Scientist: How does a nanobody grip a surface where greasy side chains sit right beside acidic and basic ones? That is the problem posed by this site on a NUDIX domain-containing protein from Niallia taxi.

The target sequence is: MNEVFGEKVTNSHYCYRKDVYAVTLLEGKVMTVLNSHGHYFLPGGGVEVGESNLDCLAREVLEETGYTLEKAKYIGNASNYFTSLKNNPIHNDGYFYLTSIGECVQNPMETEYCMEWVDVKKSLSLLIHSHHVWAVKKAALKNL

The starting nanobody is: EVQLVESGGGLVQAGGSLRLSCVASGITIGRRQLAWYRQPPGNERDWVATIIRGITSYADSVKGRFTVSRDNAKNTLYLQMNSLEPEDTATYYCWDLSEQIWGQGTLVTVSS

This is the structural model for those sequences.
Amino acid sequence: MNEVFGEKVTNSHYCYRKDVYAVTLLEGKVMTVLNSHGHYFLPGGGVEVGESNLDCLAREVLEETGYTLEKAKYIGNASNYFTSLKNNPIHNDGYFYLTSIGECVQNPMETEYCMEWVDVKKSLSLLIHSHHVWAVKKAALKNL
Amino acid sequence: EVQLVESGGGLVQAGGSLRLSCVASGITIGRRQLAWYRQPPGNERDWVATIIRGITSYADSVKGRFTVSRDNAKNTLYLQMNSLEPEDTATYYCWDLSEQIWGQGTLVTVSS
Repeated sequence: MNEVFGEKVTNSHYCYRKDVYAVTLLEGKVMTVLNSHGHYFLPGGGVEVGESNLDCLAREVLEETGYTLEKAKYIGNASNYFTSLKNNPIHNDGYFYLTSIGECVQNPMETEYCMEWVDVKKSLSLLIHSHHVWAVKKAALKNL
Repeated sequence: EVQLVESGGGLVQAGGSLRLSCVASGITIGRRQLAWYRQPPGNERDWVATIIRGITSYADSVKGRFTVSRDNAKNTLYLQMNSLEPEDTATYYCWDLSEQIWGQGTLVTVSS
């Protein structure tokens, strides 16, 4: 069952984007990335042509955090409808994985992002996208 | 059907070398995240090495002795094992993150 967040405006042409995201939990914290605008996200990004979901996830986590993945378990699909900072209507179709990280094998390639371990409960108010909040709740906490 | 088939194991004296192969079918190994694990007799599987794109990483116990590499033309992952020690005795498995599958393993026995 696909979960849907945000408000879809009738008759708008939404730009579809299939994204994959990692929910990495360790000692009561979730791994996040923080951009230069102060926005928190789960590590992840857009699936490229010819790329499987887990190949994309491994690539995005490596690029954003410098870590390899050790395990990944699919936990669900959720969409978020929103208007970007450039006023583009976006349909973010997110696929979410419960992950464990392996080794840090390089510095992150994304200089605009800073990886941060955030207390799971605090992450629910910090993560900017509603379907990211949903994924963390689904993976970590019952009865929130 | 996706399969990973390891080979190249055997009996070797301490200080010796072996090269393990993991041939993939049903997938193209490309730039995927692939790994070697080993299971010593009576123990859990331990991580040995990972390759993703052109980047490699190793467990501390094998650094400087083992090298992971791949040959896309042969759709094959390799583990070169040098300066082998009796503690390296194990069944060695390759693993593909994307399909989350294991090979059937190849036994390496290192004698004194």

Colleague: The site spans a helix carrying Leu54, Asp55, Ala58, Arg59 and Leu62, strand residues Thr68 to Ala72 and Glu103, and loop residues Ser52, Val105 and Gln106. Numbering runs sequentially along each chain, with no antibody scheme. All structures and outcomes here are computed predictions, plausible but unverified by measurement. Each trial alters the incumbent, meaning the best binder so far.

Scientist: Is binding impaired by I55S together with L97A?

Colleague: Yes, the prediction is far worse. In CDR2, Ile55 lies against the target's Val105 and Gln106; serine keeps the first contact and hydrogen-bonds to the second. In CDR3, Leu97 rests on the target's Leu69, which alanine only grazes. Lost hydrophobic surface is a plausible cause, but neither change can be blamed individually.

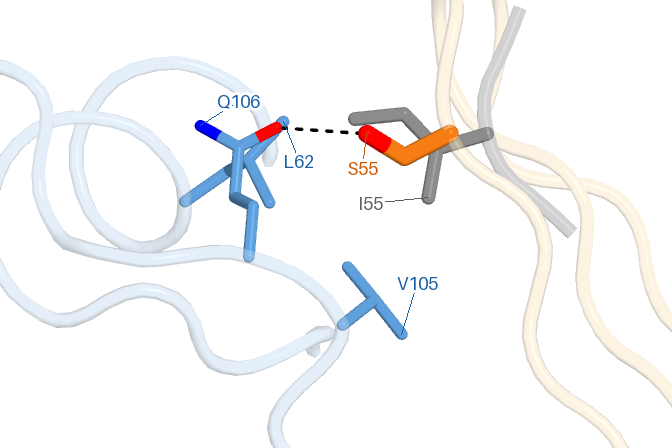
I55S beside the target's Leu62, Val105 and Gln106, with the old side chain gray, the new one orange and target residues blue. These views use one predicted model apiece and draw its polar contacts as dashes; the text follows the consensus of the predictions, so the two can differ.

Scientist: Can I order I55V alone without worrying about losing binding?

Colleague: Yes, predicted binding holds about steady. Valine still covers the target's Val105 but gives up Gln106, so isoleucine's extra carbon seems dispensable. With no gain, the starting design remains the incumbent.

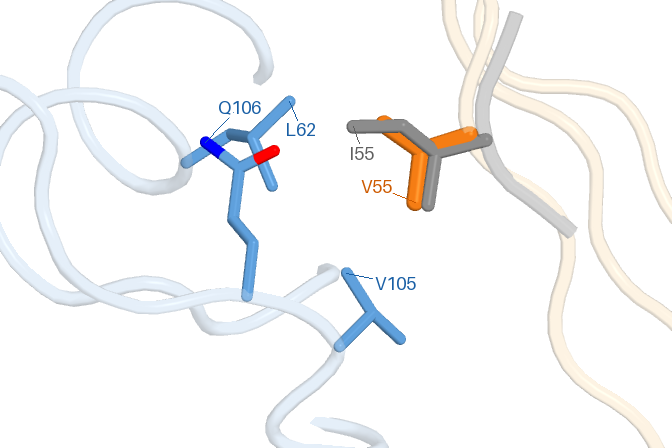
I55V with the target's Leu62, Val105 and Gln106.

Scientist: Is the R53I variant worth pursuing?

Colleague: Yes, it is predicted to bind better and becomes the incumbent. Arg53 in CDR2 presses against the target's Arg59, putting two positive charges together. Isoleucine only brushes Arg59 and Leu62, so the benefit probably comes from removing repulsion.

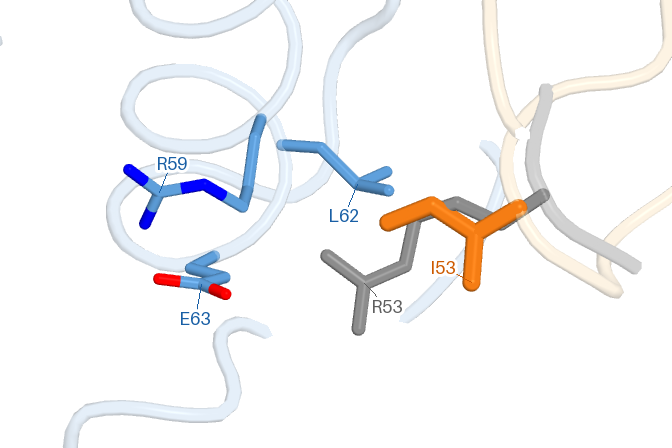
R53I near the target's Arg59, Leu62 and Glu63.

Scientist: Where does I55V with L97F stand relative to the incumbent?

Colleague: Ahead in the predictions, so both changes are carried forward. Val55 again keeps just the target's Val105. Where Leu97 meets only Leu69, phenylalanine reaches the target's Leu54, Ala58, Leu69, Glu70 and Ala72, bridging helix and strand. The binder's Ser98 and Gln100 gain hydrogen bonds to the target backbone, though Ser98 loses its bond to the target's Ser52. Since I55V alone was neutral, the ring probably supplies the gain.

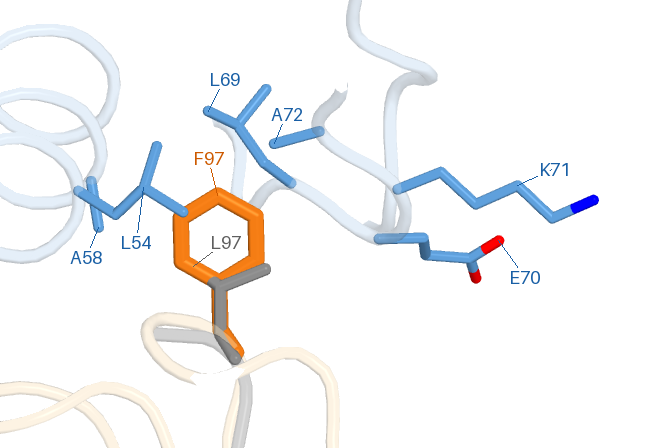
L97F among the target's Leu54, Ala58 and Leu69 to Ala72.

Scientist: Does R32G raise, lower or preserve binding?

Colleague: It roughly preserves predicted binding, and the incumbent stays. Arg32 in CDR1 forms a salt bridge with the target's Asp55. Glycine loses it, and the binder's Ser98 also loses its hydrogen bonds to that aspartate. Perhaps these polar contacts do little more than repay the cost of displacing water.

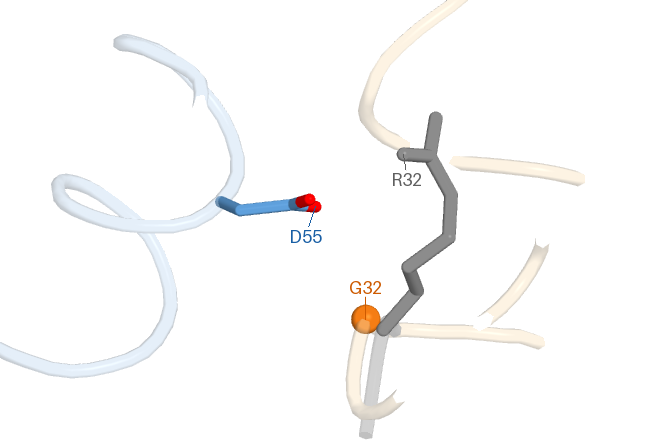
R32G opposite the target's Asp55.

Scientist: Is the F97Y version a better binder than the incumbent?

Colleague: No, it is predicted to be far poorer. Tyrosine keeps most of the ring's contacts but trades the target's Ala72 for Lys71, and the binder's Gln100 loses its hold on both. The added hydroxyl may be hard to accommodate in this largely nonpolar spot.

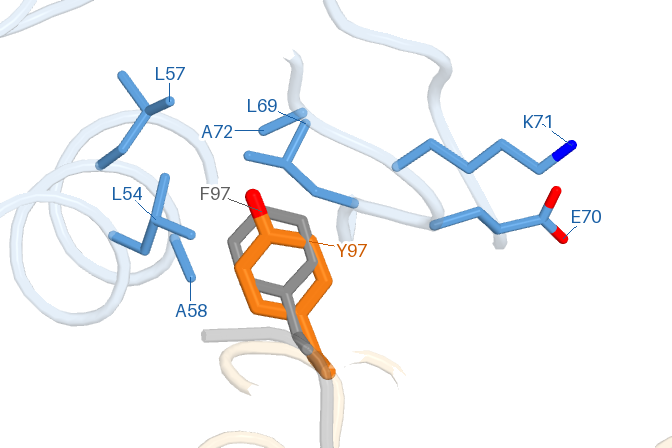
F97Y with the target's Leu54, Leu57, Ala58 and Leu69 to Ala72.

Scientist: Does F97M impair binding?

Colleague: Yes, the model has it worse. Methionine retains the target's Leu54 and Leu69 but misses Ala58, Glu70 and Ala72. A slim, flexible chain apparently cannot fill the space as a flat ring does.

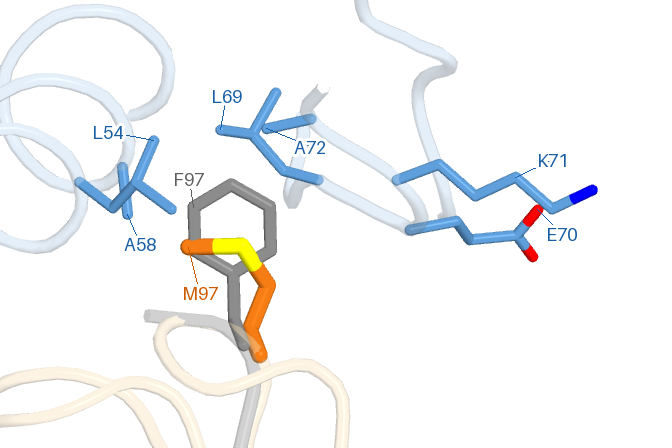
F97M with the target's Leu54, Ala58 and Leu69 to Ala72.

Scientist: Could I order R32G with S98L and expect to keep binding?

Colleague: No, predicted binding drops sharply. In the incumbent, Arg32 pairs with the target's Asp55, while Ser98 in CDR3 touches Leu54 and hydrogen-bonds to Asp55's side chain and backbone. The variant has no reliable modelled placement, so its contacts are unknown. R32G alone was tolerated, which points to leucine or the combination.

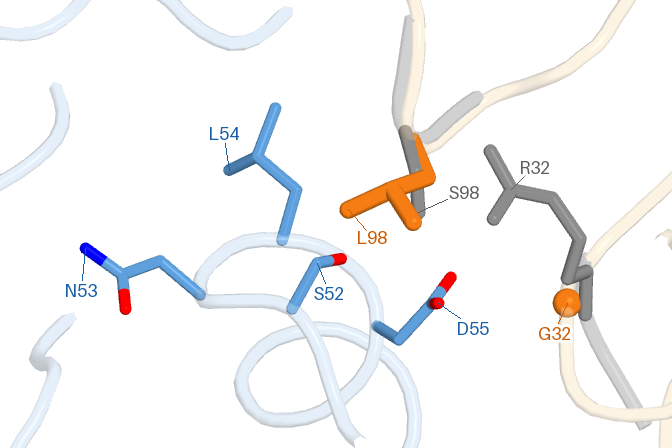
S98L and R32G, laid onto the earlier design's pose, near the target's Ser52 to Asp55.

Scientist: Is S98D worth pursuing for binding?

Colleague: No, it is predicted to bind far worse. Aspartate hydrogen-bonds to the target's Ser52, but places a negative charge beside the target's Asp55, where serine offered a hydroxyl. Repulsion is the likely problem, and the binder's Gln100 also loses its grip on the target's Lys71 and Ala72.

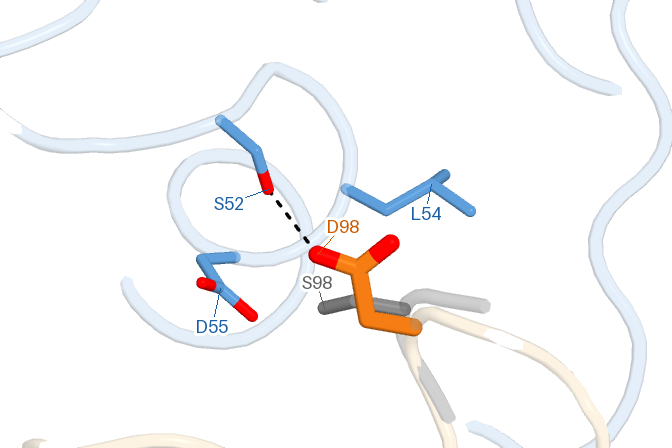
S98D beside the target's Ser52, Leu54 and Asp55.

Scientist: Where does I52V stand against the incumbent?

Colleague: Behind it, by prediction. Ile52 in CDR2 covers the target's Ala58 and Leu62, whereas valine reaches only Leu62. Here the extra carbon seems to matter for spanning a turn of the helix.

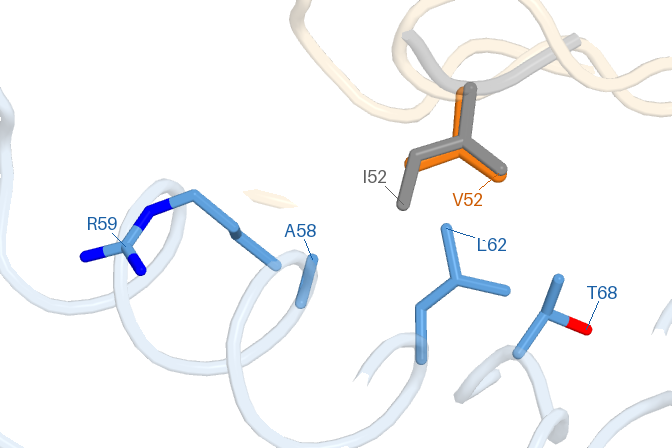
I52V with the target's Ala58, Arg59, Leu62 and Thr68.

Scientist: Tell me whether V55D raises, lowers or preserves binding.

Colleague: It lowers predicted binding greatly. Val55 sits on the target's Val105, while the aspartate variant yields no trustworthy arrangement to inspect. A carboxylate against that greasy side chain would presumably shed water without finding a partner.

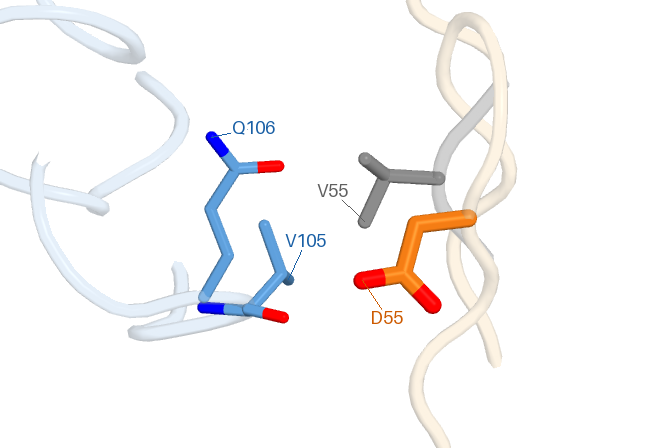
V55D near the target's Val105 and Gln106.

Scientist: Does I53P make a better binder than the incumbent?

Colleague: No, a far poorer one in the model. Ile53 now leans on the target's Arg59, and proline makes no lasting target contact. It also restricts the backbone and removes an amide hydrogen, which could distort CDR2. Being uncharged is apparently not enough here.

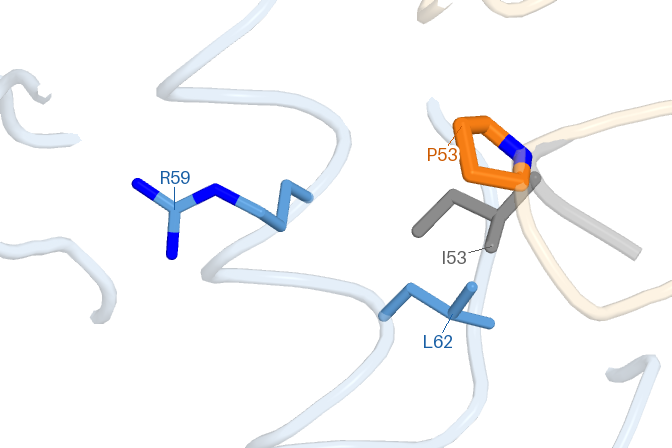
I53P near the target's Arg59 and Leu62.

Scientist: Is binding impaired by S98F?

Colleague: Yes, severely, according to the prediction. Serine's contacts with the target's Leu54 and Asp55 have no clear replacement, because the model cannot place this variant with confidence. I suspect crowding, since R32G lost serine's hydrogen bonds at little cost.

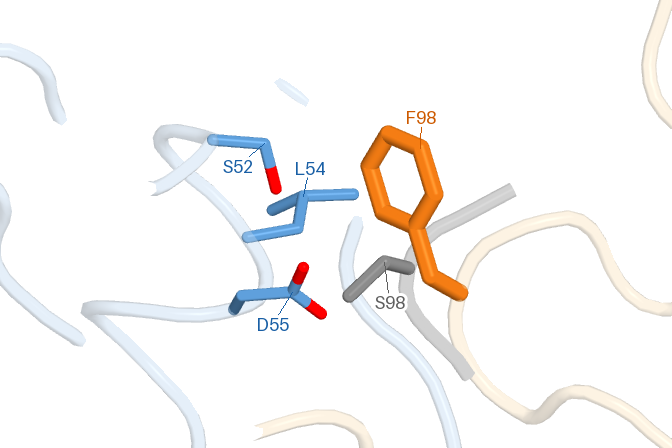
S98F by the target's Ser52, Leu54 and Asp55.

Scientist: Can I order S57Y without losing binding?

Colleague: No, binding is expected to drop. Ser57 in CDR2 touches the target's Val105, and tyrosine keeps that while adding Glu103. The contacts don't explain the loss, though bulk may be unwelcome here.

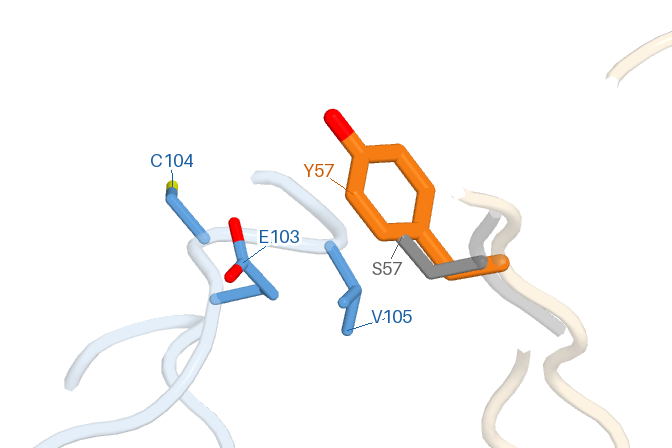
S57Y with the target's Glu103, Cys104 and Val105.

Scientist: Is the F97W variant worth pursuing?

Colleague: No, its predicted binding is far worse. Tryptophan gains the target's Lys71 but loses Leu54, and the binder's Ser98 and Gln100 each lose a hydrogen bond to the target backbone. The larger ring system seems to unsettle its neighbours.

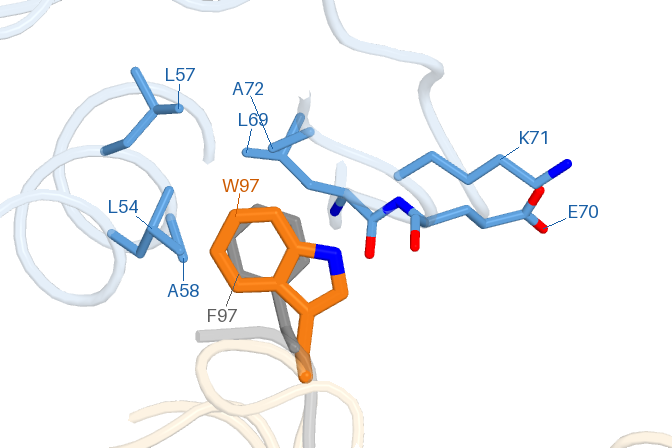
F97W among the target's Leu54, Leu57, Ala58 and Leu69 to Ala72.

Scientist: Where does S57G stand relative to the incumbent?

Colleague: Ahead of it in the model, so it takes over. Glycine makes less contact with the target's Val105 than serine does, but the binder's Val55 now reaches Gln106. Removing the side chain may let CDR2 settle more comfortably, which would fit tyrosine's poor showing.

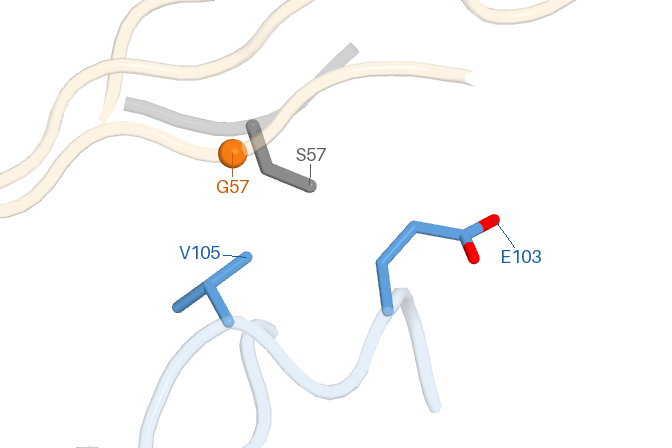
S57G next to the target's Glu103 and Val105.

Scientist: Does F97D raise, lower or preserve binding?

Colleague: It lowers it steeply in the prediction, leaving no dependable picture of the complex. Aspartate would replace the ring that covers the target's Leu54, Ala58 and Leu69 with a short, charged group near Glu70. Both size and charge are probably unsuitable.

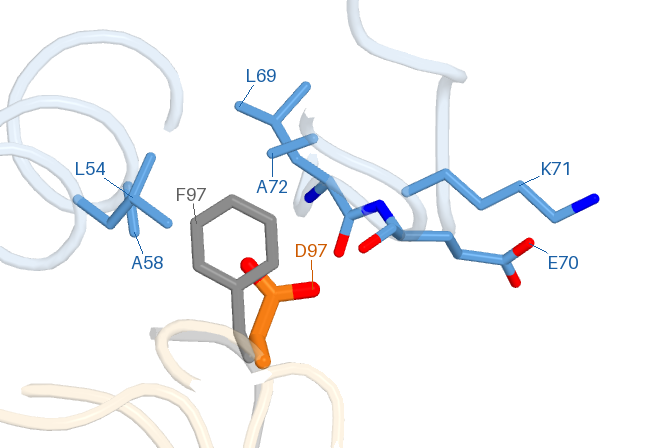
F97D, laid onto the earlier design's pose, with the target's Leu54, Ala58 and Leu69 to Ala72.

Scientist: Is the version with I53V and S98F better than the incumbent?

Colleague: No, it is predicted to be far poorer. Val53 keeps isoleucine's contact with the target's Arg59. Phe98 lies against the target's Ser52 and Leu54, without serine's bonds to Asp55. The interface also shifts: the binder's Arg31 pairs with the target's Glu48 but approaches Arg59, while the binder's Arg32, Tyr37 and Val55 lose contacts. S98F is the likelier cause, given its earlier result, and I53V alone is untested.

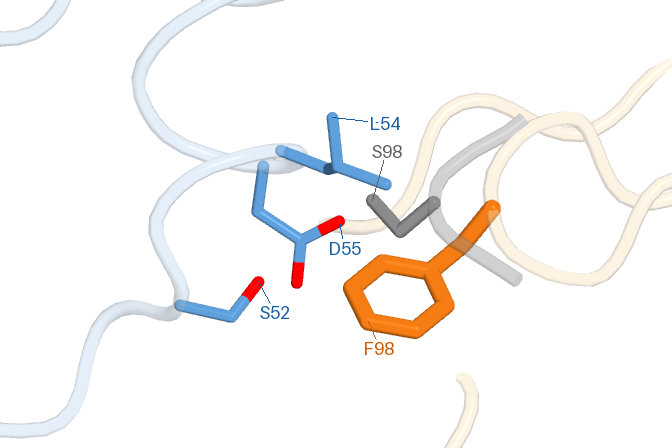
S98F with the target's Ser52, Leu54 and Asp55.

Scientist: Which design comes out best overall?

Colleague: The one carrying R53I, I55V, S57G and L97F. It is predicted to bind far better than the start, with a confidently modelled interface.

Its sequence is: EVQLVESGGGLVQAGGSLRLSCVASGITIGRRQLAWYRQPPGNERDWVATIIIGVTGYADSVKGRFTVSRDNAKNTLYLQMNSLEPEDTATYYCWDFSEQIWGQGTLVTVSS

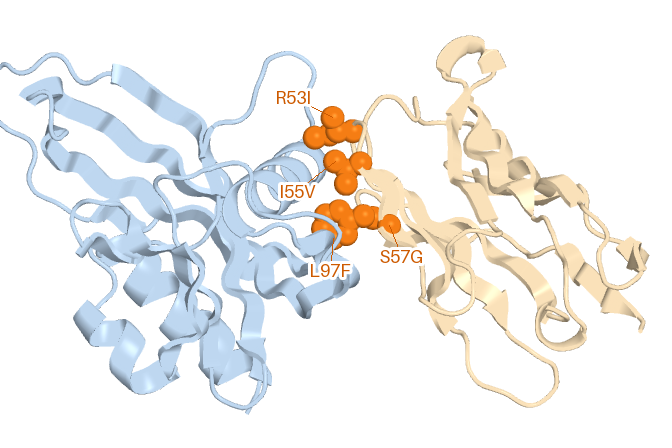
The whole final complex, with the target pale blue, the binder pale orange and side chains that differ from the start as orange spheres.

Scientist: So what does this target want from a binder?

Colleague: The predictions favor a closely fitted hydrophobic centre. Phenylalanine at binder position 97 joins the target's helix and strand, while methionine covers too little, and tyrosine, tryptophan and aspartate fare far worse. Beside it, position 98 does best as a small, neutral serine, with bulk and negative charge both disfavored.

In CDR2, they favor isoleucine at 52 to span the target's Ala58 and Leu62, and isoleucine at 53 against Arg59. Position 55 suits valine or isoleucine over the target's Val105, and 57 does best as glycine. Arginine or proline at 53, aspartate at 55 and tyrosine at 57 are ones to avoid.

Around that centre, the binder's Gln33 and Gln100 hydrogen-bond to the target's strand backbone, Tyr37 and Trp95 meet Glu70, and Trp47 rests on Glu103, though none was varied. The Arg32 salt bridge appears optional. Overall, the predictions favor nonpolar side chains of just the right size, with like charges kept away from the target's Asp55 and Arg59.